# Binding the loops and helices of a GNAT acetyltransferase

The surface to be covered is a patch of loops, flanked by helices and strands, on a GNAT family acetyltransferase from Tumebacillus. It mixes aromatic and aliphatic side chains with charged ones, and a 63-residue minibinder lays two helices against it. All structures and changes in binding described here are computed, and none is measured.

Target: MRTFNDFDWEVLDRRKHDVQDFSSGFSVFDEHIRIDAILQQSNGLSQTRVFTNGKHILAYYTAKCTKLQIDDTEQSGIGSKEKTVPAIEIPMLAVDQRLHRQGIGEELLQEILYQSVTISQLVGCRYLFLRAIKLEWLIRWYKDFGFKEIPFEVIDEFTQPMSFKLPTVQELSEEEFESLF

Starting binder: SKKEKEMKKLKEELRKLFKKLKKIEKILDKLKKNSPEYKKYDKKYDKYLREFDKVWAKYRKLV

This is the structural model for those sequences.
Amino acid sequence: MRTFNDFDWEVLDRRKHDVQDFSSGFSVFDEHIRIDAILQQSNGLSQTRVFTNGKHILAYYTAKCTKLQIDDTEQSGIGSKEKTVPAIEIPMLAVDQRLHRQGIGEELLQEILYQSVTISQLVGCRYLFLRAIKLEWLIRWYKDFGFKEIPFEVIDEFTQPMSFKLPTVQELSEEEFESLF
Amino acid sequence: SKKEKEMKKLKEELRKLFKKLKKIEKILDKLKKNSPEYKKYDKKYDKYLREFDKVWAKYRKLV
Repeated sequence: MRTFNDFDWEVLDRRKHDVQDFSSGFSVFDEHIRIDAILQQSNGLSQTRVFTNGKHILAYYTAKCTKLQIDDTEQSGIGSKEKTVPAIEIPMLAVDQRLHRQGIGEELLQEILYQSVTISQLVGCRYLFLRAIKLEWLIRWYKDFGFKEIPFEVIDEFTQPMSFKLPTVQELSEEEFESLF
Repeated sequence: SKKEKEMKKLKEELRKLFKKLKKIEKILDKLKKNSPEYKKYDKKYDKYLREFDKVWAKYRKLV
């Protein structure tokens, strides 16, 4: 029996994809894919990609352009004269309950990373950015993937800003390009 | 204002749920994963996490 041979990533399309069938088990993520993602996409404010067979959705993420403020150490480390640098933000990502405990969360993050690297080859983009709910296991999960907690002037007491430094074009041109693709 | 009072109430609920989640996580870290005690606290964790989600969804609509 095929598990996911018919599934691939594509842009969310309300004419094809059954957003009502998707259930992460958490209302915040389910409401997003059903309502906000469509509106934001139609207004060019974010883009949502879904793991789908053309109708059913098993995972998704939403991405948008943003600016990221970094500290002096990070600024010096990347050679930037500015403290605000270009980034891709992931405001939402979720996996359907049918896929929980199957390692799909890590594959979702890998897909986000590969697409972010691809975008960074077309425009300047130095970081992947998200805000994780301050649950210790969730923070640890992102760290294990390679995200770092970043210090901000924090206003929101419930989320931890986290970043993943994307490779430069120079870093990709030699050996990493072949290992990523 | 009415919106500010609701936000303060929801924040307080979220803080209480965070405390419960953090306490249970520490208990789970010390328990053997196949043990009956682990399964009991893991179920409690899931219960509080789903409650957190419901409160969080309400809170996000106000901010």

Binder helix 1 meets target residues K134 to W137, E157 and F158, while helix 2 covers target G25 to V28 and I133. Below, residues belong to the binder unless marked as the target's. Each round edits the parent, meaning the best design so far.

## The two helices and the target's aromatic residues

Round 1 makes Y45R, which comes out behind in the prediction. On helix 2, Y45 hydrogen-bonds to target W137, whereas arginine only grazes that ring. The edit both removes a bond and adds a positive charge, and either could be the cost.

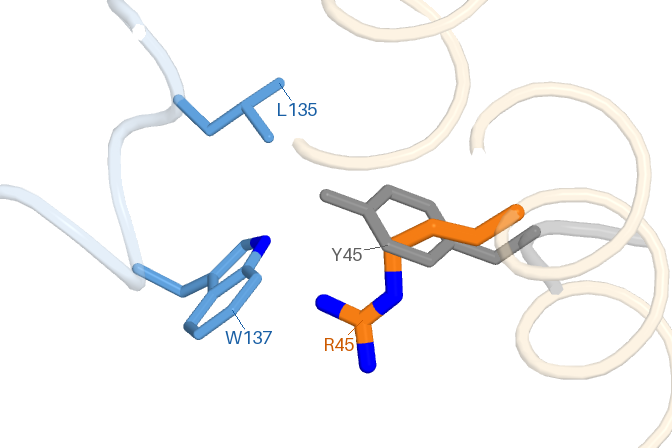
Y45R beside target L135 and W137, with the old side chain gray, the new one orange and target residues blue. In every panel, a dashed line is a polar contact in that particular model; the text goes by what most predictions agree on, which may be fewer bonds.

Round 2 tries R15F+F18I+K61M, and the prediction puts it far behind. In the parent, R15 and K61 form salt bridges with target E157 and E31 respectively, and F18 rests against target K134, L135 and F158. The variant cannot be placed reliably on the target. Losing both charge pairs may contribute, but no single edit can be blamed.

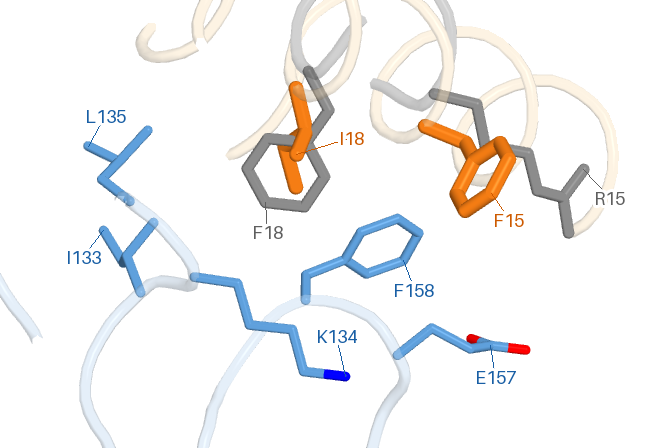
F18I and R15F near target I133 to L135, E157 and F158.

In round 3, L14I comes out far ahead in the prediction and becomes the parent. Both side chains sit against target F158 from helix 1. Isoleucine branches closer to the backbone and may fit the ring better. Elsewhere K22 gains contact with target E136, while E25, D53 and R60 each give up an interaction, so the contacts do not readily explain so large a gain.

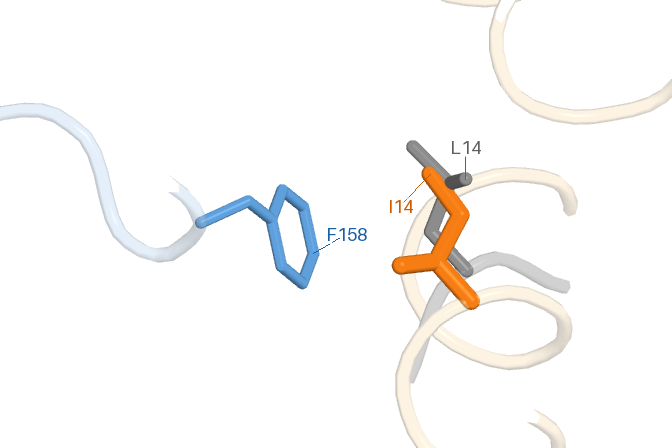
L14I beside target F158.

With K11M+L49Q+D53Q, round 4 lands far behind in the prediction. The parent's K11 lies against target F158 and its L49 against target F26, while D53 hydrogen-bonds to the side chain and backbone of target S27. No dependable binding arrangement emerges for the variant. Glutamine may be too polar at 49 or too long at 53, though the edits are not separated.

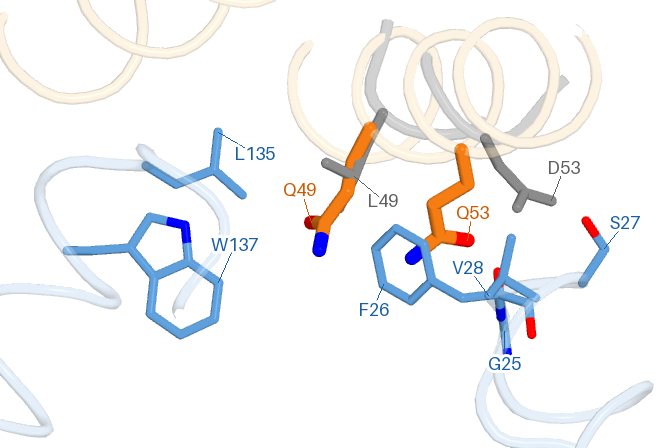
D53Q and L49Q, laid onto the parent's pose, near target G25 to V28, L135 and W137.

## The charged edges

Round 5, E25L+A57I+Y59Q, comes out far behind in the prediction. On helix 1, E25 forms a salt bridge with target R140 and a hydrogen bond to the backbone of target W137, and leucine can make neither. On helix 2, I57 adds contact with target S27, V28 and E31, and Q59 still meets target F158. The lost polar interactions plausibly outweigh the added packing.

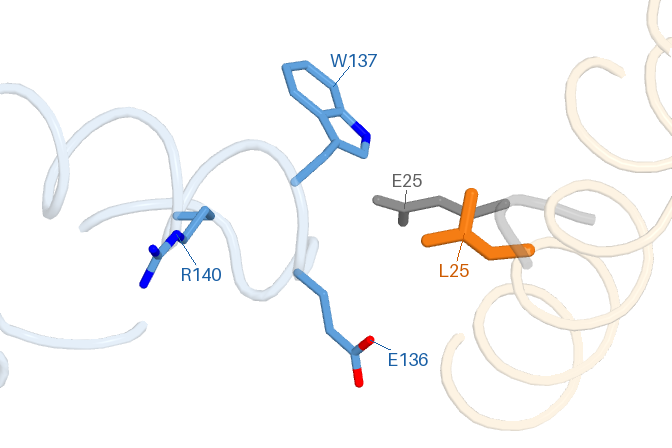
E25L near target E136, W137 and R140.

Round 6 combines K22N+K26R+E51M and comes out ahead in the prediction, so all three edits carry forward. N22 exchanges the lysine's salt bridge with target E136 for a hydrogen bond to that residue's backbone. R26 takes over the bridge from a previously idle position, and D29 now pairs with target R140. Position 51 makes no lasting target contact before or after. The richer polar network probably helps, but the credit belongs to the set.

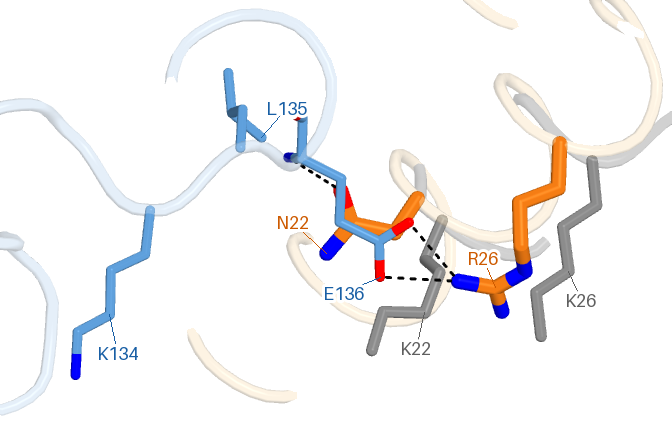
K22N and K26R near target K134, L135 and E136.

For round 7, R15T+R26I+R60K falls far behind in the prediction. The salt bridges from R15 to target E157 and from R26 to target E136 both disappear, while position 60 stays marginal. K11 picks up a bridge to target E157, apparently too little to replace the arginines that face these acids.

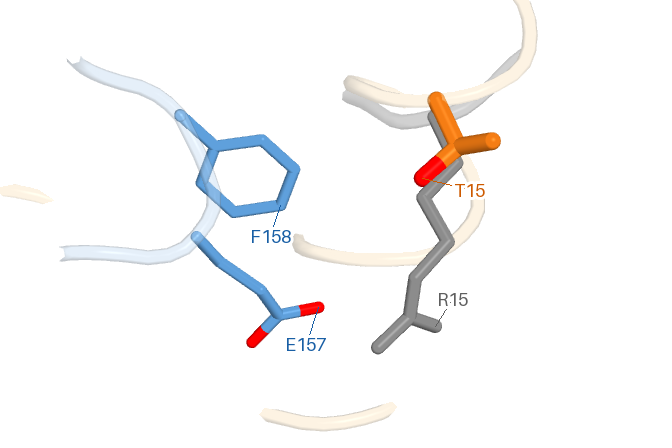
R15T beside target E157 and F158.

Round 8 tests K11R, which draws level in the prediction and is not kept. Either side chain leans on target F158, probably through its aliphatic stem. The loss of a hydrogen bond between Y59 and target D156 has no evident cost.

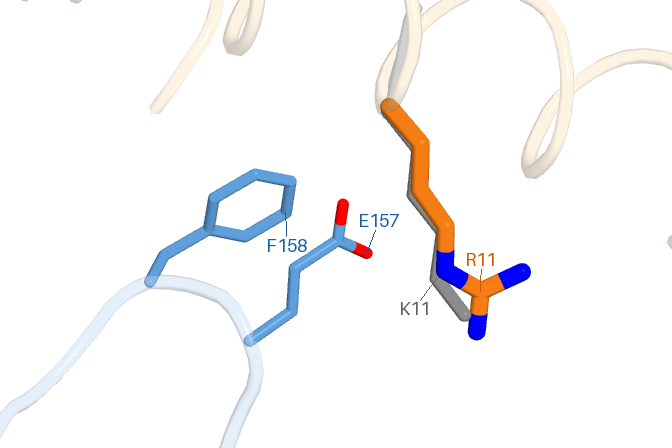
K11R beside target E157 and F158.

## Along helix 2

Y45E, in round 9, comes out about even in the prediction, and the parent stands. The hydrogen bond to target W137 goes, and glutamate just brushes target R101. That bond therefore looks dispensable here. Arginine may have fared worse in round 1 because it brought positive charge near target R101, although the parents differ.

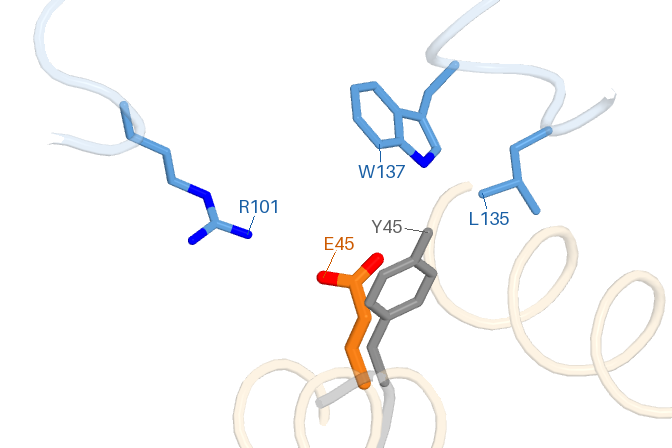
Y45E near target R101, L135 and W137.

Round 10 makes A57S and roughly ties with the parent in the prediction, so alanine stays. Both small side chains only skim target S27 and V28, and the hydroxyl finds no hydrogen-bond partner on the target.

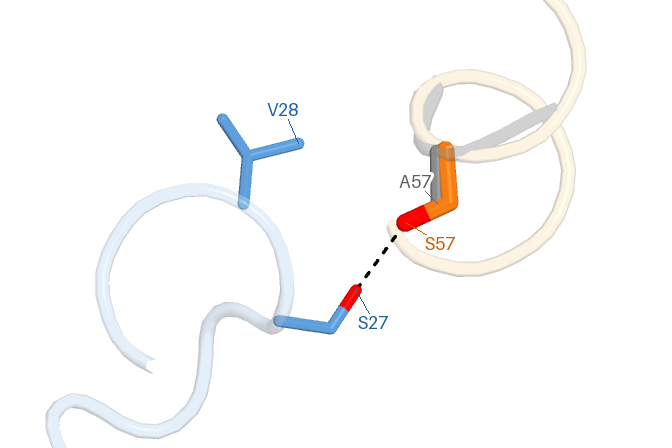
A57S beside target S27 and V28.

## Helix 1 across target F158, L135 and W137

In round 11, I14T comes out behind in the prediction. Threonine still meets target F158, but R15 loses its packing there and W56 parts from target T159, despite new contacts elsewhere. Threonine is branched like isoleucine but smaller and polar, which suggests that position 14 needs hydrophobic bulk as well as shape.

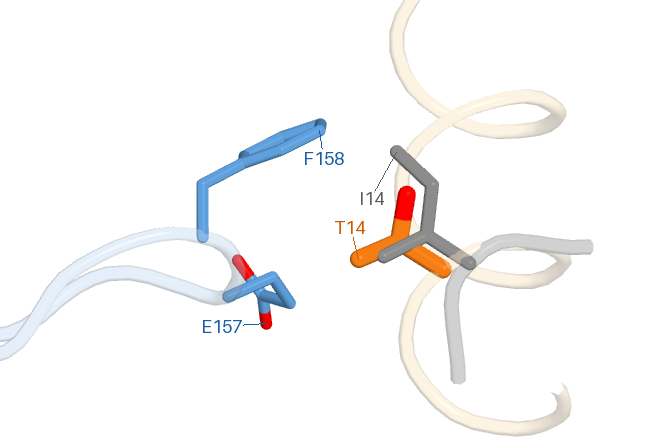
I14T beside target E157 and F158.

Round 12 brings F18L, which moves ahead in the prediction and becomes the parent. Leucine keeps contact with target L135 and F158 while giving up target I133, and N22 gains a hydrogen bond to the backbone of target K134. The smaller side chain may let helix 1 settle against this loop, offsetting lost links from D42 to target R101 and from Y59 to target D156.

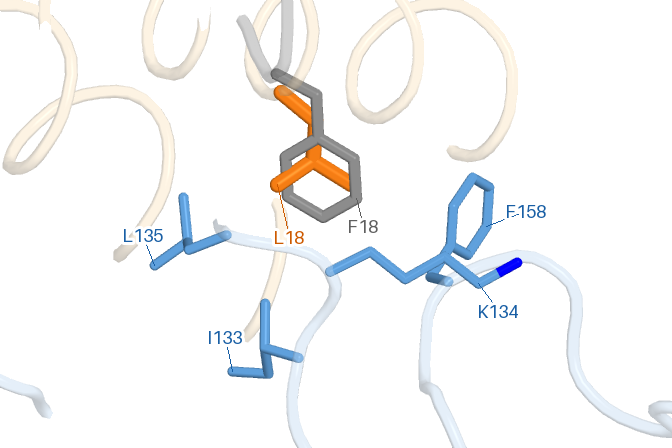
F18L among target I133, K134, L135 and F158.

Round 13 takes E25L alone, and it finishes behind in the prediction. Leucine preserves the packing against target W137 and removes a like-charge encounter with target E136, but forfeits the salt bridge to target R140. That bridge seems worth more than the repulsion costs.

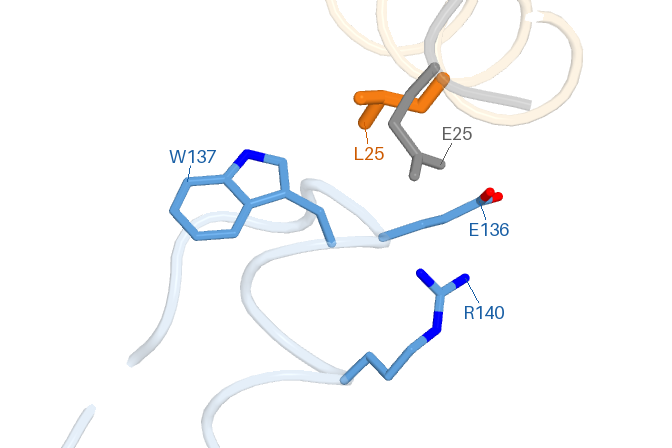
E25L beside target E136, W137 and R140.

L18Y+F52L+A57M, in round 14, comes out far behind in the prediction. Y18 reaches target I133 and K134 and hydrogen-bonds to the backbone of target F158, while M57 presses against target S27 and V28. However, L52 loses target I133, W56 loses target V28, and N22 loses its bond to target K134. Added bulk at 18 and 57, with less at 52, may shift how the helices sit.

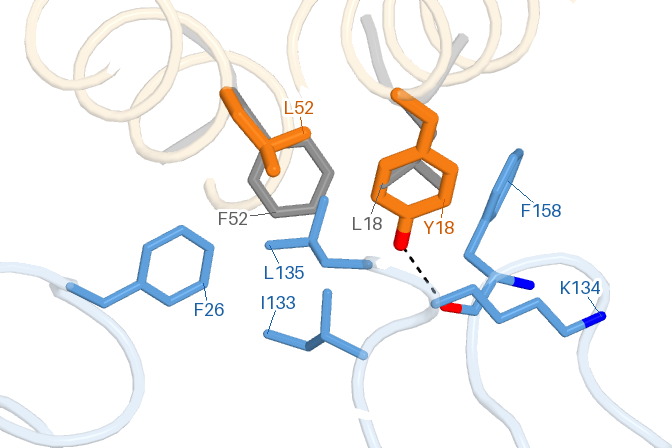
L18Y and F52L among target F26, I133 to L135 and F158.

Round 15 tries K11I+K40R+D42S, which ends about level in the prediction and is not adopted. Isoleucine rests on target F158 as lysine does, suggesting that charge matters little at 11. Position 40 has no stable target contact, and D42 has only a glancing one with target R101 to lose.

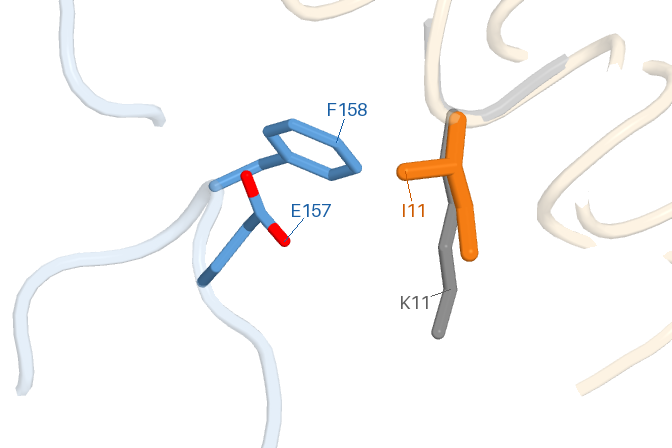
K11I beside target E157 and F158.

## The interface as a whole

The best design carries L14I+F18L+K22N+K26R+E51M. It comes out far ahead of the start in the prediction, with a confidently modelled interface.

Final binder: SKKEKEMKKLKEEIRKLLKKLNKIERILDKLKKNSPEYKKYDKKYDKYLRMFDKVWAKYRKLV

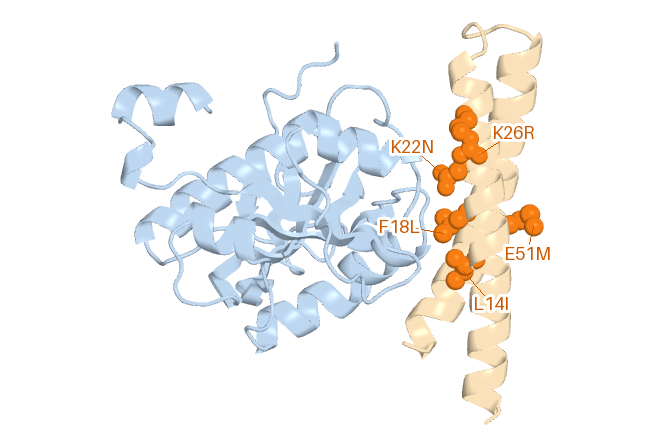
The final complex, with the target pale blue, the binder pale orange and side chains that differ from the start as orange spheres.

The predictions favor medium-sized aliphatic side chains on helix 1: isoleucine at 14 against target F158, and leucine at 18 against target L135 and F158. Single edits support both choices, as well as glutamate at 25 opposite target R140. Combined edits point to arginines at 15 and 26 for target E157 and E136, and to asparagine at 22 for the backbone of target K134 and E136.

On helix 2, the modelled interface rests on aromatic F52 and W56 over target F26 and I133, and on D53 hydrogen-bonding to target S27, although none is tested alone. Positions 11, 45 and 57 tolerate some substitutions.

The predictions disfavor a small polar residue at 14, arginine at 45, and uncharged replacements for the salt-bridging residues at 15, 25 and 26. Bulky residues at 57 appear only in combinations that fall far behind, a reminder that added contact need not improve predicted binding.